Substitutions in an antibody Fv designed against fluorescence recovery protein

A phenylalanine at the very end of the target sequence, just past a lysine-rich helix, marked the site on fluorescence recovery protein against which this antibody Fv was designed. All structures and binding outcomes described here were computed, and none was measured.

Target sequence: MTQVDWPSTETEIARKAFHKGNERAVTVLIGVIQTKSQSLNSLESVCSLHDYLSTERYEIEGRMEFNYDTILFSLAEMMKRNLIEATDLQGLDPKKVSKIKAMSLF

Starting design: VH: QVQLVQSGAEVKKPGASVKVSCKASGYTSTNYSMHWVRQAPGQGLEWMGRIDFKYDTKKYAPRLQDRVTMTRDTSTSTVYMELSSLRSEDTAVYYCARLSFEGYDYWGQGTTVTVSS VL: DVVMTQSPLSLPVTLGQPASISCKSSQSLLLDDDKYGLNWFQQRPGQSPRRLIYEGSNRDSGVPDRFSGSGSGTDFTLKISRVEAEDVGVYYCMQTYDEYLTFGQGTRLEIK

Here is the predicted structure of the unmutated complex.
Amino acid sequence: MTQVDWPSTETEIARKAFHKGNERAVTVLIGVIQTKSQSLNSLESVCSLHDYLSTERYEIEGRMEFNYDTILFSLAEMMKRNLIEATDLQGLDPKKVSKIKAMSLF
Amino acid sequence: QVQLVQSGAEVKKPGASVKVSCKASGYTSTNYSMHWVRQAPGQGLEWMGRIDFKYDTKKYAPRLQDRVTMTRDTSTSTVYMELSSLRSEDTAVYYCARLSFEGYDYWGQGTTVTVSS
Amino acid sequence: DVVMTQSPLSLPVTLGQPASISCKSSQSLLLDDDKYGLNWFQQRPGQSPRRLIYEGSNRDSGVPDRFSGSGSGTDFTLKISRVEAEDVGVYYCMQTYDEYLTFGQGTRLEIK
Repeated sequence: MTQVDWPSTETEIARKAFHKGNERAVTVLIGVIQTKSQSLNSLESVCSLHDYLSTERYEIEGRMEFNYDTILFSLAEMMKRNLIEATDLQGLDPKKVSKIKAMSLF
Repeated sequence: QVQLVQSGAEVKKPGASVKVSCKASGYTSTNYSMHWVRQAPGQGLEWMGRIDFKYDTKKYAPRLQDRVTMTRDTSTSTVYMELSSLRSEDTAVYYCARLSFEGYDYWGQGTTVTVSS
Repeated sequence: DVVMTQSPLSLPVTLGQPASISCKSSQSLLLDDDKYGLNWFQQRPGQSPRRLIYEGSNRDSGVPDRFSGSGSGTDFTLKISRVEAEDVGVYYCMQTYDEYLTFGQGTRLEIK
């Protein structure tokens, strides 16, 4: 059901922004992999790419699930990464938007 | 312990550029933003911008956005701030700082940049 | 731009006495209930700045409890309950509400 601080209309807006941010994060990841692959020239560079992918997979799997306890952090990180914009948050309580923007500044 | 160590003092002529480095050590995470703050002699603090070390995204103060460029090198844990078209009013101490929403902040020792004819 | 205005700009204080520094913003800094995008920094002579207060009233770890922040909306206050010699320096408020961070002009605290 809707959490105490999250009316269903605001939840829908946050979910949409969250999905957009995650889809764009995957697009960025694909671009990074393509670039790193073009630069491979040694066993060490292959192992570096493997380590990078292992870290990214773990972080992506941790971020894919919508969670009321962490959604403000998730949206702020996506804004810091330029994966979403302030317009994607239109319709949220102004206090929630202000907190997301403030967290994205760090 | 976390430390931010900046490059040494610079003396420049008007119209030149300066590039200040800030090397992080003691960090266990690369997920942070580095801010740059300057302070002209006898004056207050002025925020110049930030660069996100992990994602390489940037935000610059509007007054400086045409002249400032921030970059980072993940292999050396170093961020850079470059200010072009220098003027005498750019004479200042330039600080790098890791500011966090909660928890500790960390500051470099400052880099003096003097712009004189 | 959010303009931050501090007063006084110079504050001579006798050791052991309280000190109070005001910071006013050109717009509300409210983030949520009782939390504000407002920070206080201390810069001792010859040193880099250090954050004392975040979110308007939260002390950073290791900051003495004689420092406290309060205020709401556009009006904020940093108080030192009992000034010590090590408190000499310049104090800055800084807003983290707008995407372009801004500092107040600074308040120079001196011991008489």

Residues were numbered sequentially along each chain, not by an antibody convention, and binder residues are labelled heavy or light. In the starting model, target Phe106 lay among heavy Ser33, Leu99 and Phe101 and light Thr96. CDR-H2 faced target Glu59, Lys80 and Arg81, while CDR-L1 faced target Lys95 and Lys99.

Step 1 combined heavy R50I in CDR-H2 with light D33E in CDR-L1. The arginine had rested against target Leu105, and the aspartate had formed a salt bridge with target Lys95. Predicted affinity decreased, and the starting design was retained. The complex could not be modelled reliably, so contacts offered no explanation.

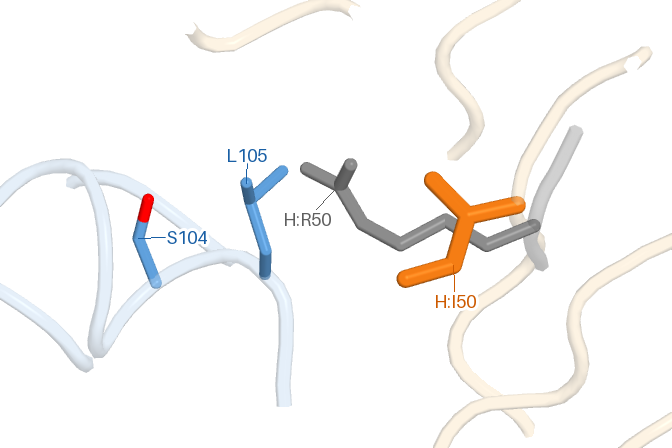
Heavy R50I is shown beside target Ser104 and Leu105, with the old side chain gray, the new one orange and target residues blue. Here and below, any dashes link polar atoms that lie close in one sampled model; only those that persist from model to model count as bonds in the text.

Step 2 made heavy F101M in CDR-H3 and light L101I in CDR-L3. The phenylalanine had touched target Ala102, Met103 and Phe106, and the leucine target Leu105. The pair gave a predicted gain and was carried forward in the best design so far. Methionine kept the same partners, while isoleucine reached target Phe106 as well as Leu105. Elsewhere, light Leu31 left target Ala102, and light Asp33 lost its bridge to target Lys95. A closer hydrophobic fit around the target's end may have been responsible, though neither substitution was tested alone.

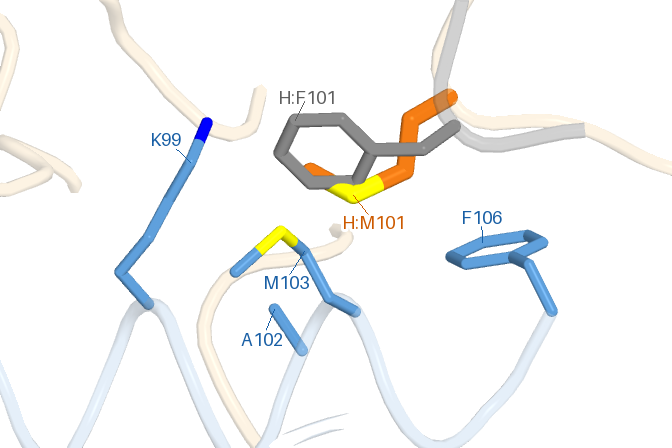
Heavy F101M is shown with target Lys99, Ala102, Met103 and Phe106.

In step 3, heavy Y55W replaced a CDR-H2 tyrosine lying against target Arg81, and heavy M101K replaced the methionine touching target Ala102, Met103 and Phe106. This was a poorer predicted binder than the best design so far. Tryptophan still met Arg81, but lysine kept only Phe106, from which heavy Leu99 withdrew. A charged group was probably ill suited to this nonpolar patch.

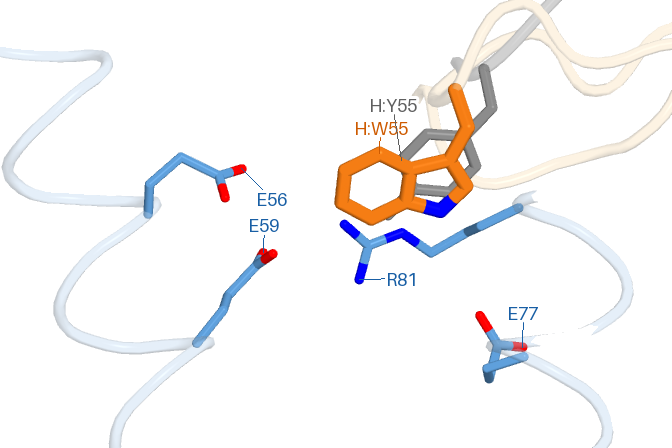
Heavy Y55W is shown with target Glu56, Glu59, Glu77 and Arg81.

Step 4 introduced heavy D52E and light D33L, replacing aspartates that had formed salt bridges with target Lys80 and Lys99, respectively. A predicted loss followed. Glutamate touched Lys80 without bridging to it, and leucine found no lasting partner. The missing charge pairs were a plausible cause, with glutamate perhaps too long to position its carboxylate as aspartate had.

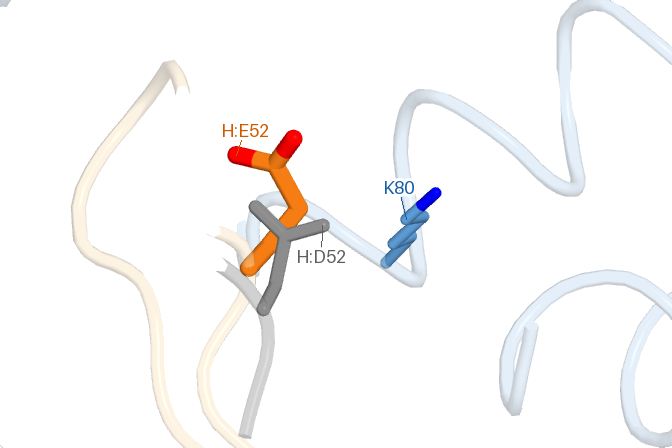
Heavy D52E is shown with target Lys80.

Step 5 paired heavy S33Y, at a CDR-H1 serine against target Phe106, with light L30V, at a leucine against target Lys95. Predicted affinity decreased sharply. No dependable binding arrangement emerged, so crowding of Phe106 by the larger tyrosine remained only a conjecture.

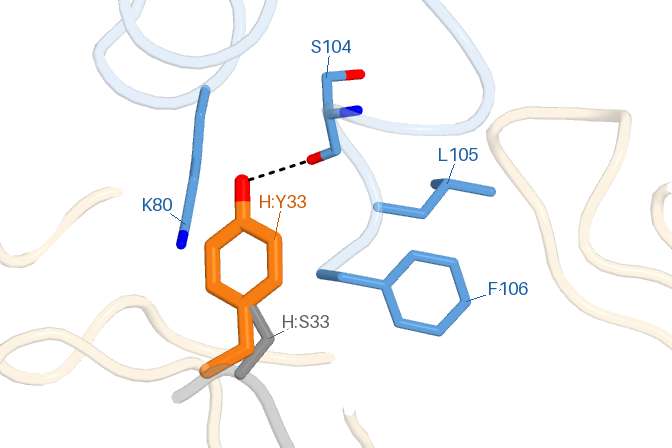
Heavy S33Y is shown with target Lys80, Ser104, Leu105 and Phe106.

Heavy Y55M and light I101V made up step 6. The tyrosine had contacted target Arg81, and the isoleucine target Leu105 and Phe106. The variant was expected to be a much weaker binder. Its placement was uncertain, but removing an aromatic ring and shortening the isoleucine may have reduced packing in both regions.

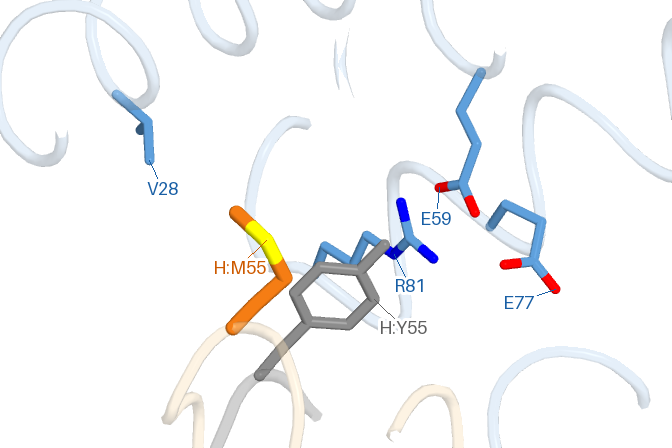
Heavy Y55M is shown with target Val28, Glu59, Glu77 and Arg81.

Step 7 tested heavy M101I with light D98S. The methionine had spanned target Ala102, Met103 and Phe106, whereas the CDR-L3 aspartate had only grazed target Lys101, Ala102 and Leu105. The result was a predicted loss. Isoleucine no longer reached Ala102, and serine brushed only Leu105. A branched side chain may have followed this surface less well than flexible methionine, although the lost negative charge could also have mattered.

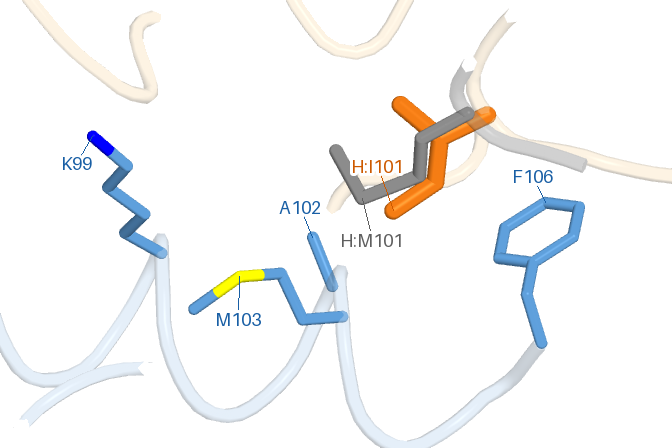
Heavy M101I is shown with target Lys99, Ala102, Met103 and Phe106.

In step 8, heavy Y55E and heavy L99V changed residues that had leaned on target Arg81 and Phe106, respectively. The design was a far poorer predicted binder. It could not be placed on the target with confidence, which left the cause unresolved and gave no evidence that glutamate paired with Arg81.

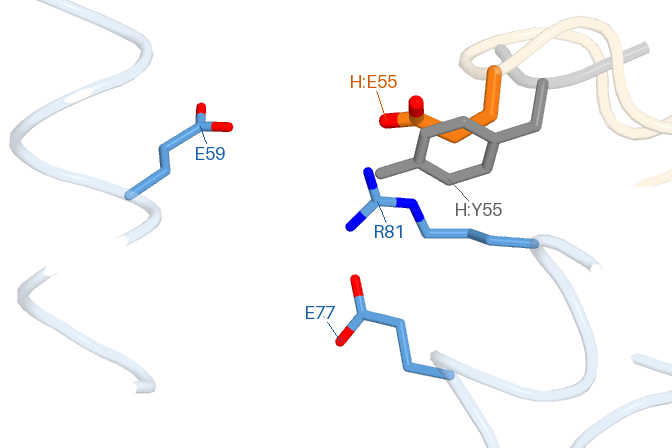
Heavy Y55E is shown with target Glu59, Glu77 and Arg81.

Step 9 joined heavy S100V, at a CDR-H3 serine in marginal contact with target Phe106, to light D33W, at the aspartate paired with target Lys99. Predicted affinity decreased. Valine remained peripheral, and tryptophan made no persistent contact. The likely cost was a salt bridge given up without new packing in return.

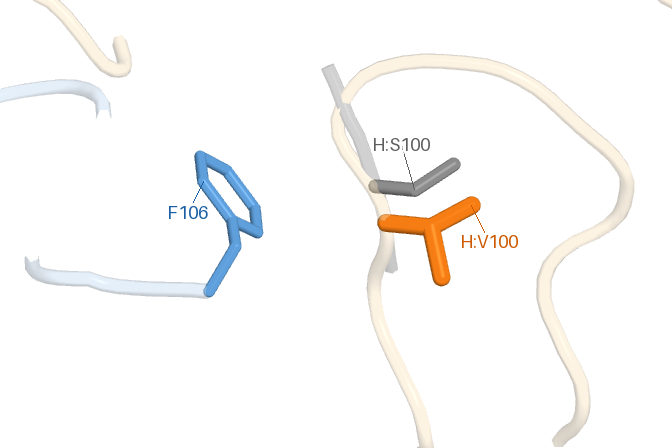
Heavy S100V is shown with target Phe106.

Step 10 made heavy L99Y and light D32K. The leucine had touched target Phe106, and the aspartate target Met1, Lys95 and Lys96. The predicted loss was large. Tyrosine stayed against Phe106, but the new lysine only skimmed target Lys99, and heavy Arg50 lost its hydrogen bonds to the backbone of target Ser104 and Leu105. Repulsion from the lysine-rich helix, extra bulk beside Phe106, or both may have contributed.

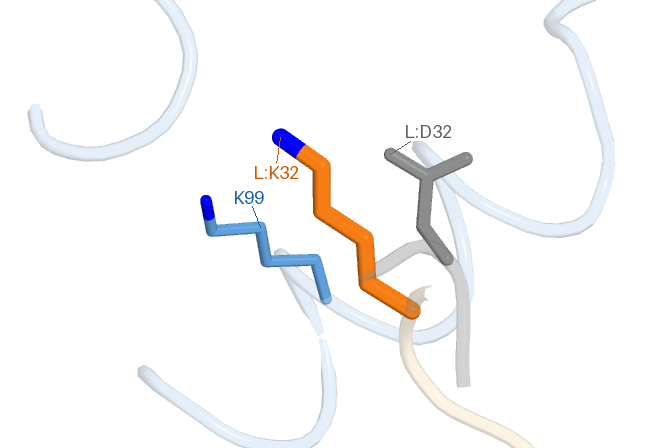
Light D32K is shown with target Lys99, with the old binder laid onto the new pose.

Step 11 introduced heavy H35Y in CDR-H1 and light I101K. Both old residues had touched target Phe106; the histidine had also hydrogen-bonded to the backbone of target Leu105, against which the isoleucine lay. This design was expected to be a weaker binder. It adopted a different pose, with tyrosine hydrogen-bonding to target Glu65 and lysine just reaching target Asn67. Added bulk and charge probably made the original pocket less accommodating.

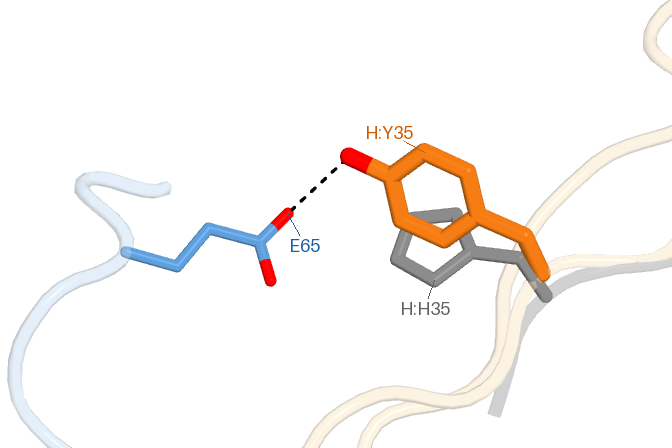
Heavy H35Y is shown with target Glu65, with the old binder superimposed on the new pose.

In step 12, heavy S33T and heavy L99I altered side chains that both bordered target Phe106. Predicted affinity was essentially unchanged, and the substitutions were not kept. Threonine maintained the contact, while isoleucine made it only faintly. Heavy Arg50 lost its hydrogen bonds to the target backbone and heavy Met101 left target Ala102, suggesting that those losses alone need not explain the earlier declines.

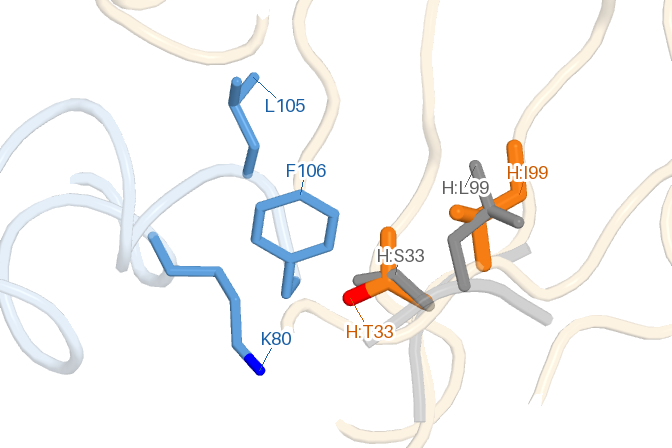
Heavy S33T and L99I are shown with target Lys80, Leu105 and Phe106.

Step 13 combined heavy S33F, at the serine beside target Phe106, with light D32Y, at the aspartate touching target Met1, Lys95 and Lys96. It produced a poorer predicted binder. The pose shifted, bringing phenylalanine against target Lys80, Leu105 and Phe106 and tyrosine against target Lys99 and Ala102, while heavy Asp52 lost its packing with Lys80. The rings appeared to gain contacts at the expense of the existing fit.

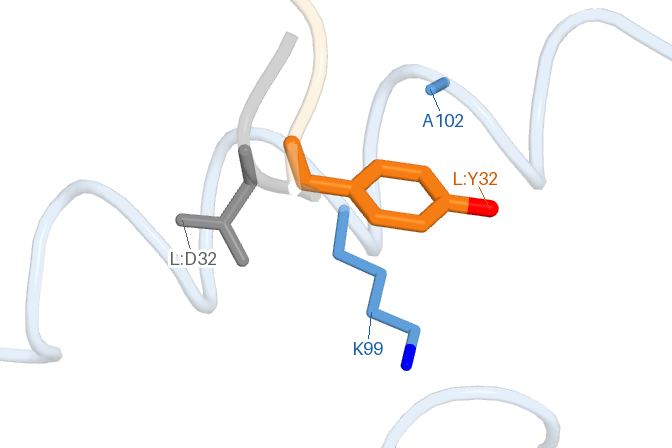
Light D32Y is shown with target Lys99 and Ala102, with the old binder overlaid on the new pose.

Step 14 made heavy D52R and heavy K54Y at CDR-H2 residues that had formed salt bridges with target Lys80 and Glu59, respectively. A large predicted loss resulted. Arginine paired with target Glu77 and hydrogen-bonded to the backbone of target Phe106, but sat near the like charge of Lys80. Tyrosine met target Tyr52, Thr55 and Glu56. These contacts apparently could not replace the original complementary charges.

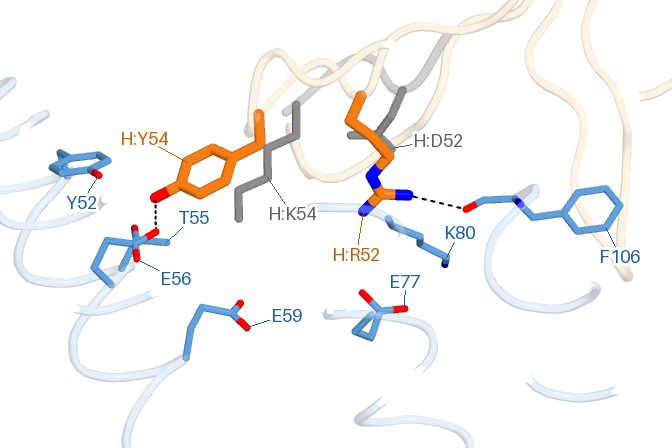
Heavy D52R and K54Y are shown with target Tyr52, Thr55, Glu56, Glu59, Glu77, Lys80 and Phe106.

Step 15 changed CDR-L1 through light L31H and light D32N. The leucine had lain against target Ser98 and Lys99, and the aspartate against target Met1, Lys95 and Lys96. Predicted affinity increased greatly, and this became the best design so far. Histidine kept Ser98 and Lys99, asparagine kept Lys95 and Lys96, and light Glu99 in CDR-L3 gained a salt bridge with target Lys101. The polar pair may have seated the light chain better along this exposed helix, but their separate contributions were unknown.

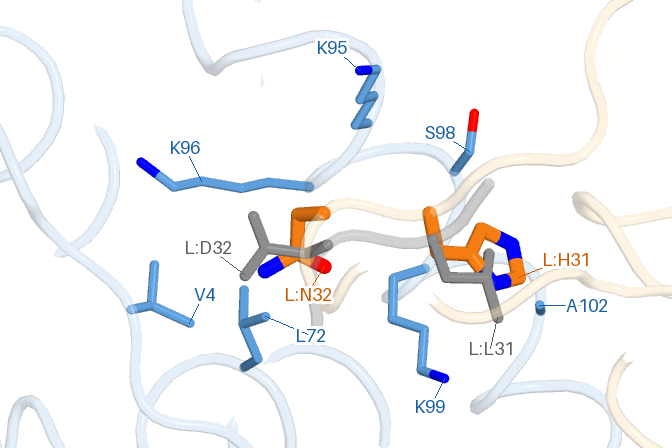
Light L31H and D32N are shown with target residues including Lys95, Lys96, Ser98 and Lys99.

In step 16, heavy D52E replaced the aspartate bridged to target Lys80, and light H31T replaced the histidine against target Ser98 and Lys99. The variant was expected to be a much weaker binder than the best design so far. Glutamate again failed to form the bridge. Threonine kept the histidine's partners, but heavy His35, Arg50 and Tyr55 lost packing with target Phe106, Leu105 and Lys80, respectively. This suggested a loosening that a new bridge from light Glu55 to target Lys99 did not offset.

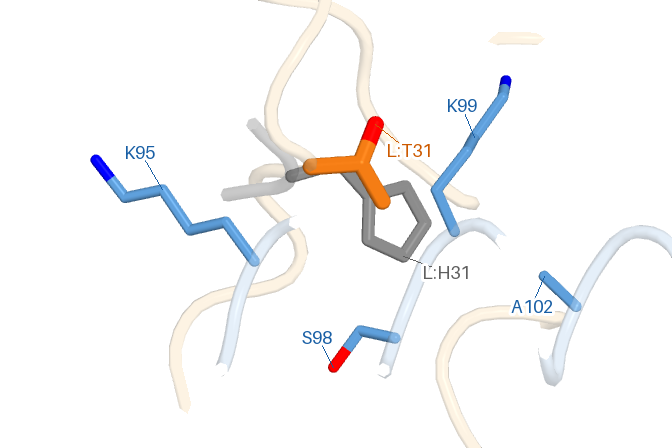
Light H31T is shown with target Lys95, Ser98, Lys99 and Ala102.

Step 17 paired light H31Q, at the histidine touching target Ser98 and Lys99, with light D33E, at the aspartate bridged to that lysine. Predicted affinity decreased steeply. Glutamine hydrogen-bonded to Ser98, but glutamate held no stable contact, and light Asn32 parted from target Lys95 and Lys96. Keeping the negative charge was seemingly not enough to preserve the loop's fit.

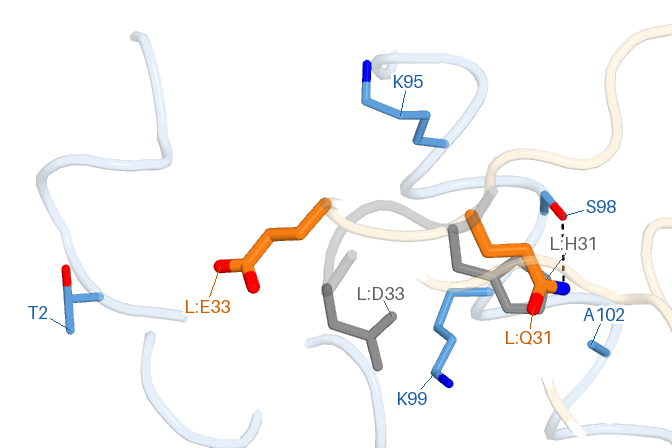
Light H31Q and D33E are shown with target residues including Lys95, Ser98 and Lys99.

The best design overall came from step 15 and carried heavy F101M with light L31H, D32N and L101I. It was a far better predicted binder than the starting design, and its interface was modelled with confidence.

Final design: VH: QVQLVQSGAEVKKPGASVKVSCKASGYTSTNYSMHWVRQAPGQGLEWMGRIDFKYDTKKYAPRLQDRVTMTRDTSTSTVYMELSSLRSEDTAVYYCARLSMEGYDYWGQGTTVTVSS VL: DVVMTQSPLSLPVTLGQPASISCKSSQSLLHNDDKYGLNWFQQRPGQSPRRLIYEGSNRDSGVPDRFSGSGSGTDFTLKISRVEAEDVGVYYCMQTYDEYITFGQGTRLEIK

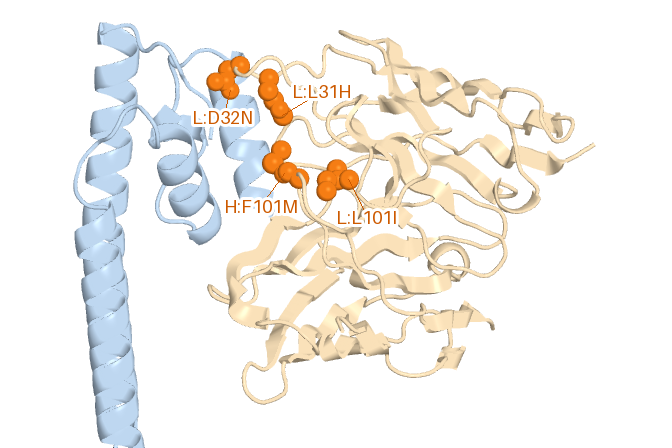
The whole final complex is shown with the target pale blue, the binder pale orange and side chains that differ from the start as orange spheres.

Because substitutions came in pairs, preferences at single positions remained inferences. Around target Leu105 and Phe106, the predictions favored a close, largely hydrophobic pocket lined by heavy Leu99 and Met101 and light Thr96 and Ile101, with a small serine or threonine at heavy position 33. Heavy His35 and Arg50 supplied hydrogen bonds to the target backbone. On one flank, the predictions favored heavy Asp52 and Lys54 opposite target Lys80 and Glu59, with heavy Tyr55 against target Arg81. On the other, they favored polar light His31 and Asn32 along the helix, with acidic light Asp33 and Glu99 meeting target Lys99 and Lys101. They disfavored designs that put lysine into the pocket, large rings at heavy positions 33, 35 or 99, or lysine or tyrosine at light position 32, and those that replaced heavy Tyr55 or exchanged either salt-bridging aspartate, even for glutamate.